# Designing a minibinder against an Rsd/AlgQ family anti-sigma factor

Our target was an Rsd/AlgQ family anti-sigma factor from Gammaproteobacteria.

Target sequence: MLIVTTPAPEAIVERRSQSHRAIEKLVGHRAHMLSLYGELAAHRPYSGAENSEYILSLVQRFCQALIDYTADAHFRLYRFVDNNKERRESVSNIANQVYPAIEESTQLILDFNDKYDAGGDKENDLVSLEHDLSLLGEKLADRIEQEDLLVDVLRASRI

Starting binder: DDEEDDEAFREALERAFEAVEESGLDDSLGRSILFFSLMHNFFEDNDLSSEYIREALIEFYRRFR

Modelled complex:
Amino acid sequence: MLIVTTPAPEAIVERRSQSHRAIEKLVGHRAHMLSLYGELAAHRPYSGAENSEYILSLVQRFCQALIDYTADAHFRLYRFVDNNKERRESVSNIANQVYPAIEESTQLILDFNDKYDAGGDKENDLVSLEHDLSLLGEKLADRIEQEDLLVDVLRASRI
Amino acid sequence: DDEEDDEAFREALERAFEAVEESGLDDSLGRSILFFSLMHNFFEDNDLSSEYIREALIEFYRRFR
Repeated sequence: MLIVTTPAPEAIVERRSQSHRAIEKLVGHRAHMLSLYGELAAHRPYSGAENSEYILSLVQRFCQALIDYTADAHFRLYRFVDNNKERRESVSNIANQVYPAIEESTQLILDFNDKYDAGGDKENDLVSLEHDLSLLGEKLADRIEQEDLLVDVLRASRI
Repeated sequence: DDEEDDEAFREALERAFEAVEESGLDDSLGRSILFFSLMHNFFEDNDLSSEYIREALIEFYRRFR
């Protein structure tokens, strides 16, 4: 009987390629989302008839980028986490460490999108937008710091 | 076409929810990994619009909030 103990080199290279491509796409979606956040922040104060239509369209584009980035993290990054303690204890430990921040920020992201992406009274929404964006920005910064701990481990590991 | 895609998505979504519930996993990270791995496989096998990817994220957090 032939014994297979470790993956072939090509399988290891393929997993590393998939992980790197996933990280690259995540970073791209994050950069796009952050660019829209910055543009939106630059248009304060948000109350006012002159550019409210542009601000509302910008908010909707930001909401779309925000959820795309968030989905990317879940579909492309976290599914590479392996709970097999024999092989990937450092990745599993980091993932468990950072995931509460990911979960909390994702819930805040979805709440933000429910408020600003759906129809309703858009003029009243702009009254609260400055405050809500400030809180979201703080939470996004915390999320990204934690997320990068996981990204760094995945880049360094032999997954 | 849109009706076929929506039906396929909803069947996959319910199957993934059932798999997570049947798994006995009681931690948020474990549930997330299982759910998104199953939905990833579904999206690899079906060429659906990116709107369904967003909807899968939303439905997961609504269900397991």

All the structures and binding effects here were computed, and only experiments could confirm them.

## Around the target's F75 and H74

We began with H40D, in the binder's second helix, where the histidine rested against the target's R79. Predicted binding stayed about the same, and the starting sequence remained the working design. The aspartate touched the target's F75, and both it and the binder's E44 formed salt bridges with R79. Such exposed charge pairs may only repay the cost of displacing water.

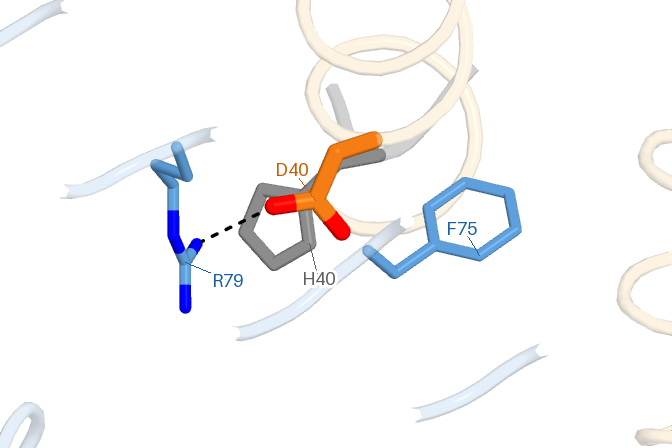
H40D beside the target's F75 and R79, with the old side chain gray, the new one orange and target residues blue. Dashes in these pictures mark polar contacts in a single prediction; the description keeps to bonds found in a majority of the models.

Round two tried Y61F, in the third helix. This tyrosine hydrogen-bonded to the target's H74 and Y99 and lay against H74, E103, T106, Q107 and L110. The change was predicted to weaken binding and was dropped. Phenylalanine still touched H74, T106 and L110, but the hydrogen bonds were gone, suggesting that this partly polar site uses the hydroxyl as well as the ring.

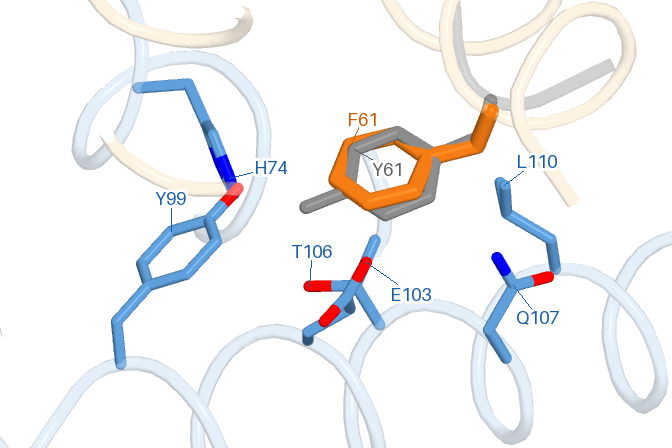
Y61F among the target's H74, Y99, E103, T106, Q107 and L110.

Next came H40E+R65L, replacing the histidine by the target's R79 and the binder's last residue, which formed a salt bridge with the target's D111. The pair was predicted to weaken binding, so it was set aside. E40 touched F75 without pairing with R79, while L65 met the target's E103. Losing the D111 bridge may have been costly, but the two effects cannot be separated.

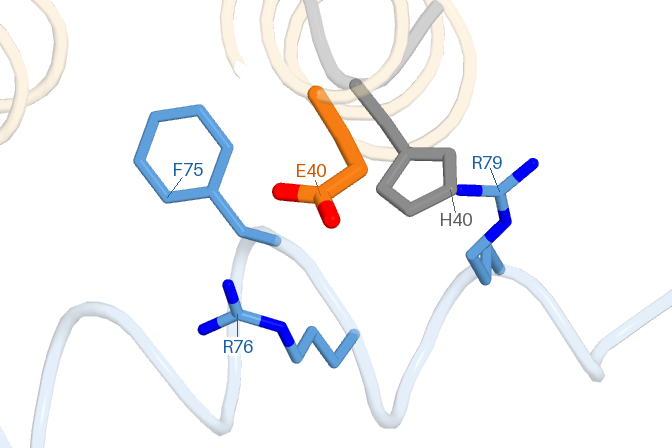
H40E near the target's F75, R76 and R79.

In round four, L57F+R62K, both changes lay in the third helix. L57 nestled against the target's T70, A71 and H74, whereas R62 had no lasting partner. Binding was predicted to weaken sharply, and neither change was kept. No reliable bound structure emerged. A ring might be too bulky for the leucine's place, though this round did not isolate it.

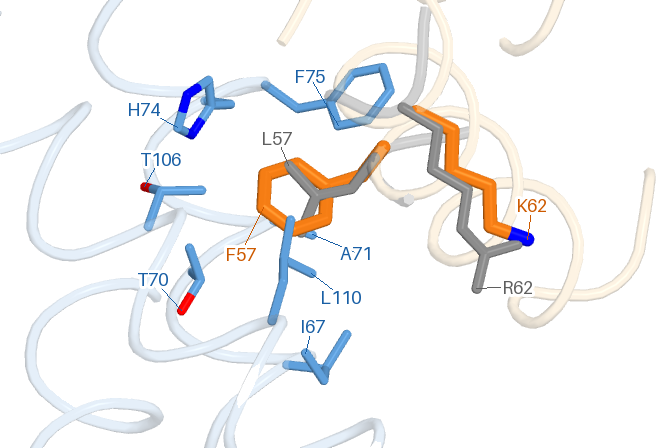
L57F+R62K, with target residues including T70, A71, H74 and F75.

What about L57K alone, at that same spot against the target's T70, A71 and H74? It too was predicted to weaken binding greatly and was discarded. Again the binder could not be placed with any certainty. Lysine would probably bury a charge there, and together these rounds suggest a site suited to a medium-sized hydrophobic side chain.

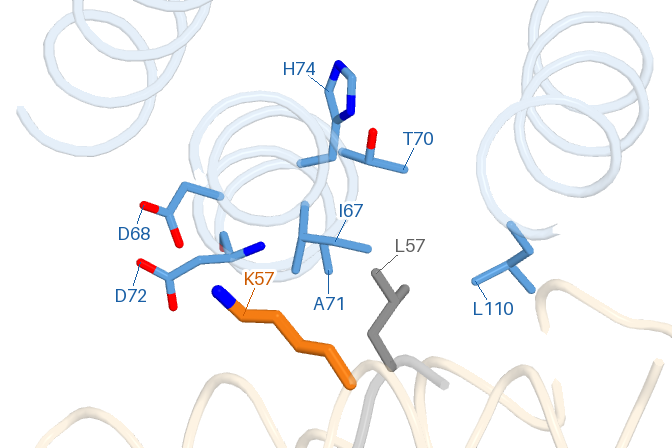
L57K, with target residues including D68, T70, A71 and H74.

Round six combined F43W+Y61A. The binder's F43 leaned on the target's F75, and Y61 filled the site between H74 and L110. Weaker binding was predicted, and the working design stood. Tryptophan reached the target's F75 and R76, but alanine kept only a backbone hydrogen bond to Q107. Losing the tyrosine is a plausible cause, which leaves the tryptophan's own effect unknown.

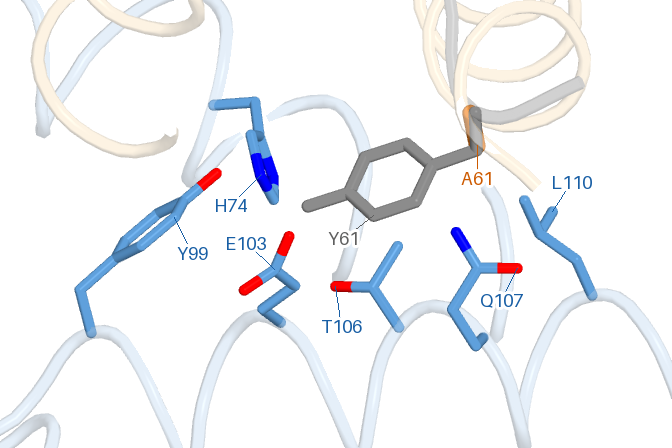
Y61A facing the target's H74, Y99, E103, T106, Q107 and L110.

## The target's R76, R79 and Y99

Then came I53E, in the third helix, where the isoleucine touched the target's F75. This was predicted to strengthen binding, and it entered the working design. Glutamate kept the F75 contact and added a salt bridge to the target's R76. Its carbon stem could apparently lie along the ring while its charged tip reached the arginine.

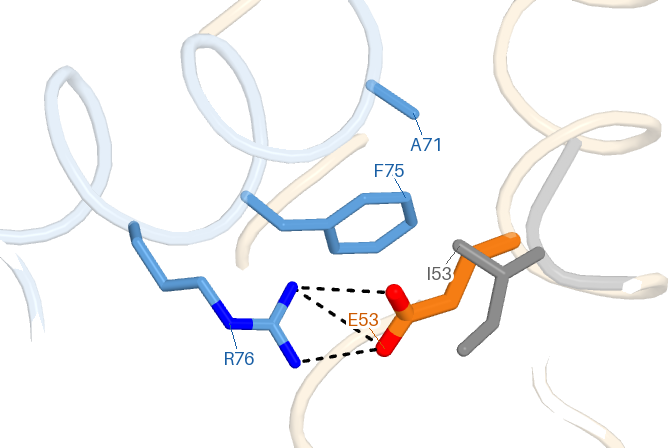
I53E beside the target's A71, F75 and R76.

Round eight turned to the second helix with S32R, replacing a small serine that sat against the target's Y99. The change was predicted to weaken binding severely and was not adopted. Yet the arginine touched the target's Y78 and Y99 and formed a salt bridge with E103, while the binder's S28 moved its hydrogen bond from E103 to Y99. These contacts do not explain so large a loss.

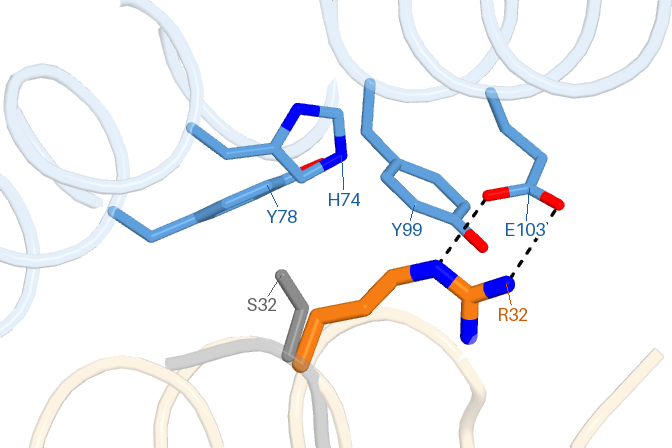
S32R among the target's H74, Y78, Y99 and E103.

With E53 in place, round nine tried H40D+N41D. The binder's H40 touched the target's R79, and N41 had no consistent partner. Predicted binding was essentially unchanged, so neither was carried forward. D40 touched F75 and paired with the target's R76 and R79, and D41 also paired with R79. Once more, extra salt bridges brought no clear gain, perhaps because neighboring acids repel each other and compete for one arginine.

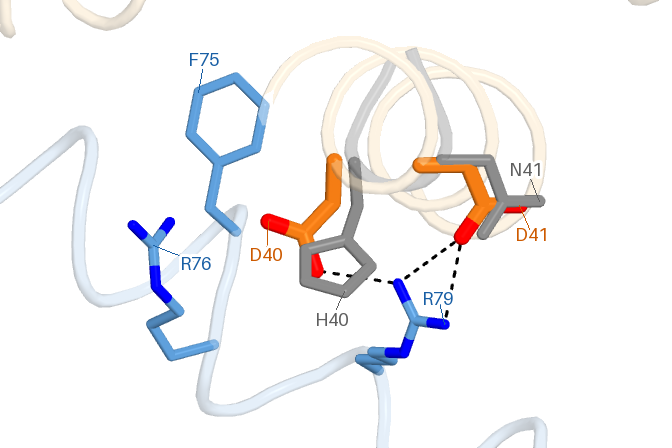
H40D+N41D beside the target's F75, R76 and R79.

Round ten brought together S32R+H40D, replacing the serine by the target's Y99 and the histidine by its R79. The pair was predicted to strengthen binding, and both joined E53 in the working design. R32 lay against the target's Y78, Y99 and E103, with a hydrogen bond to Y99 and a salt bridge to E103. D40 paired with R76 and R79, while the binder's E53 gave up its own bridge to R76.

The binder's I33 and F36 now also reached the target's Y78, so perhaps the two changes settled the helix more snugly. Notice that neither had helped in its earlier rounds. The gain belongs to the combination.

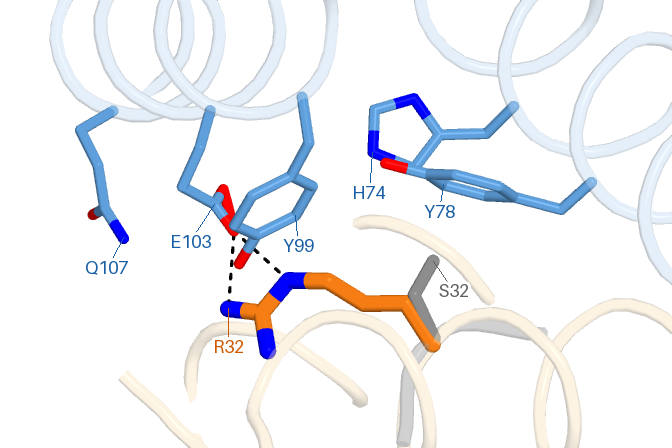
S32R, from S32R+H40D, among the target's H74, Y78, Y99, E103 and Q107.

D40V followed, replacing the aspartate that touched the target's F75 and bridged to R76 and R79. Valine was predicted to weaken binding, so aspartate stayed. V40 still touched F75 and R79, but the bridges vanished, as did the hydrogen bond from the binder's R32 to the target's Y99. The acid seems to matter in this setting, although it had offered no advantage over histidine before R32 arrived.

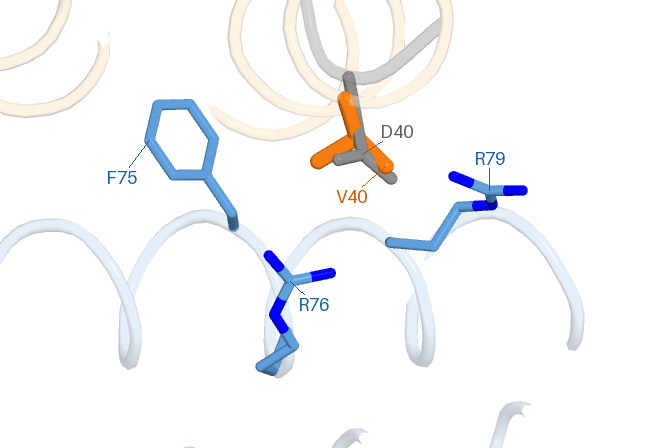
D40V beside the target's F75, R76 and R79.

Round twelve was E53D. The glutamate lay against the target's F75, close to the like charge of its D72. Shortening it by one carbon was predicted to weaken binding drastically, and E53 was retained. Without a dependable model of the complex, we can only guess why. Aspartate favors helices less than glutamate or isoleucine does, and it offers less carbon surface to F75.

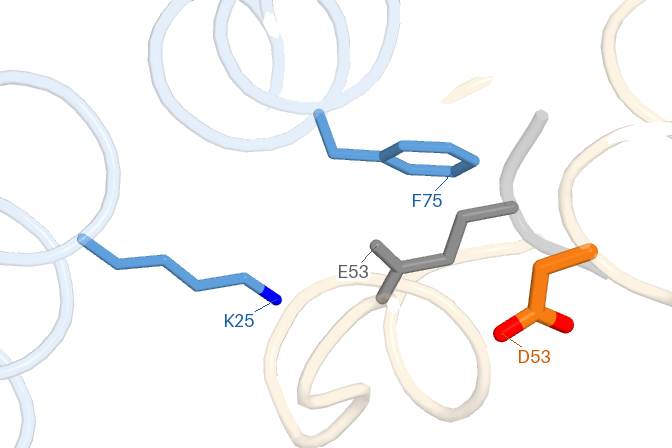
E53D laid onto the earlier design's pose, with the target's K25 and F75.

## Along the target's Y78

Next was R32A+Y61F. The arginine spanned the target's Y78, Y99 and E103, and the tyrosine, still beside T106 and L110, now hydrogen-bonded to H74 and E103. A large weakening of binding was predicted, and both were discarded. A32 only grazed H74 and Y99, and F61 kept much of the packing without the hydrogen bonds. Both polar links to E103 were thus removed, and each change may have contributed.

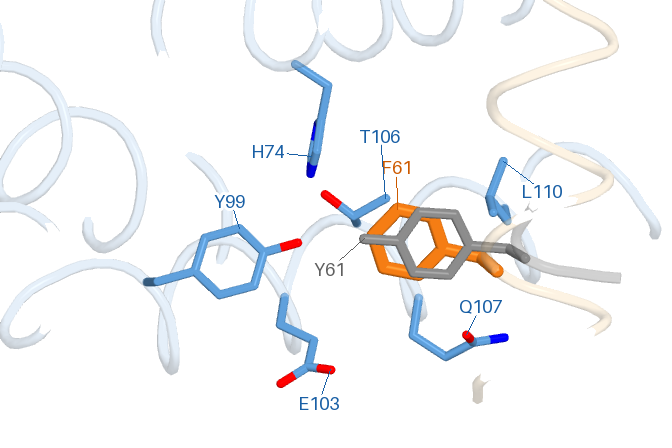
Y61F, from R32A+Y61F, among the target's H74, Y99, E103, T106, Q107 and L110.

Round fourteen tried I33P, in the second helix, where isoleucine fitted against the target's Y78, V81 and D82. Binding was predicted to weaken markedly, so the isoleucine stayed. Proline just brushed D82, and the binder's nearby S28 and L29 lost contact with Y99 and Y78, respectively. Proline probably distorted the helix as well as leaving the hydrophobic patch uncovered.

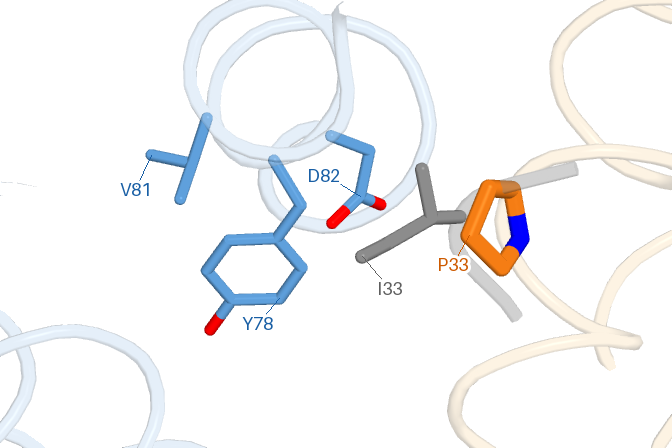
I33P beside the target's Y78, V81 and D82.

Then came I33N+F43V, replacing that isoleucine against the target's Y78, V81 and D82, along with the phenylalanine on its F75. The pair was predicted to weaken binding substantially and was not kept. N33 made only faint contact with Y78, V43 had no stable partner, and the binder's S37 lost its hydrogen bond to D82. Stripping hydrophobic contact from two places was the likely cause, with each share unknown.

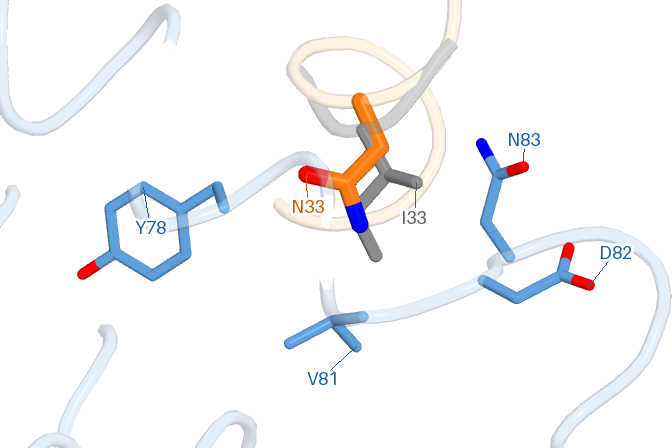
I33N near the target's Y78, V81, D82 and N83.

In round sixteen, R32E reversed the charge of the residue that touched the target's Y78 and Y99 and paired with its E103. Much weaker binding was predicted, and arginine remained. Glutamate hydrogen-bonded to the target's H74 and Y99, but the salt bridge disappeared, and the binder's positions 32, 33 and 36 all lost touch with Y78. An acid near E103 was probably repelled, loosening this stretch of helix.

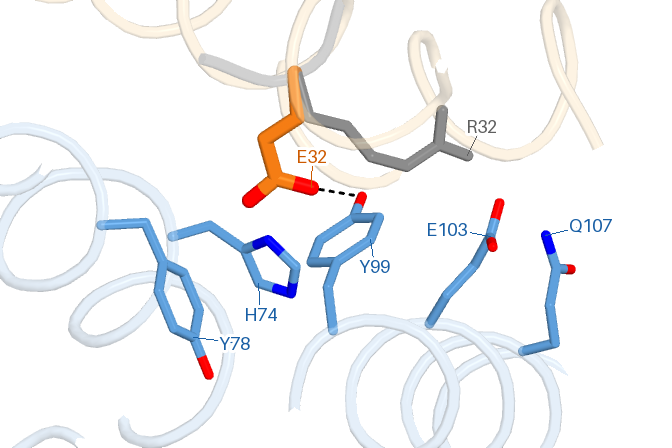
R32E among the target's H74, Y78, Y99, E103 and Q107.

Round seventeen paired I33L+E53D, changing the isoleucine against the target's Y78, V81 and D82 and the glutamate against its F75. This was predicted to weaken binding greatly, and the working design stood. No trustworthy bound arrangement was found. Since E53D had done the same alone, we learn little about leucine at 33.

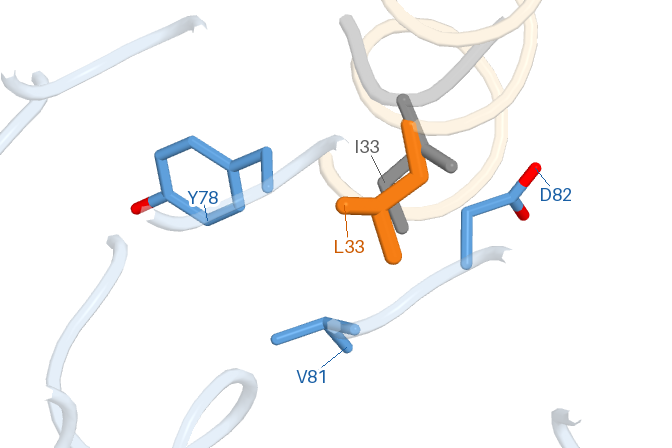
I33L, with the target's Y78, V81 and D82.

## The whole interface

The best design overall came from round ten and carried S32R+H40D+I53E. It was predicted to bind far more strongly than the start, with a confidently modelled interface.

Final binder: DDEEDDEAFREALERAFEAVEESGLDDSLGRRILFFSLMDNFFEDNDLSSEYEREALIEFYRRFR

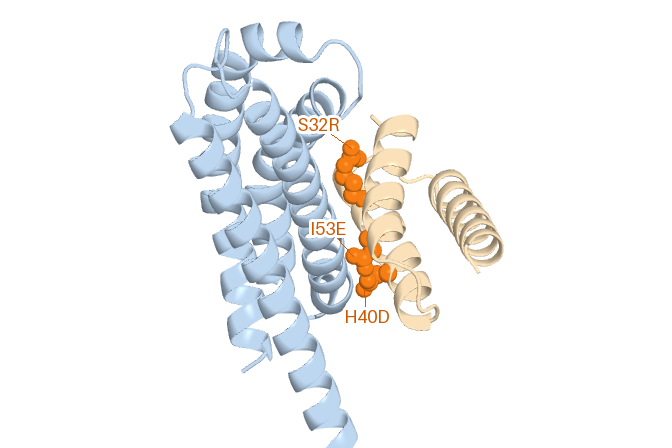
The whole final complex, with the target pale blue, the binder pale orange and the side chains that differ from the start as orange spheres.

So what does this target want? The predictions favor a hydrophobic center on the binder: a medium-sized side chain like L57 against the target's A71 and H74, and I33 against its Y78 and V81. The binder's L29, F36, M39 and F43 extend that surface, though none was changed alone. At binder position 61, they favor tyrosine, with both its ring and its hydroxyl.

Around that center, they favor glutamate at binder position 53, beside the target's F75, and arginine at 32, facing its E103, provided that aspartate at 40 faces its R76 and R79. The binder's R54 and R65 also pair with the target's D68 and D111, with their separate contributions untested.

The predictions argue against lysine at binder position 57, proline at 33, aspartate at 53, glutamate at 32 and valine at 40. They also caution against judging a change by its salt bridges alone, since the same arginine was predicted to weaken binding by itself and to strengthen it with a partner.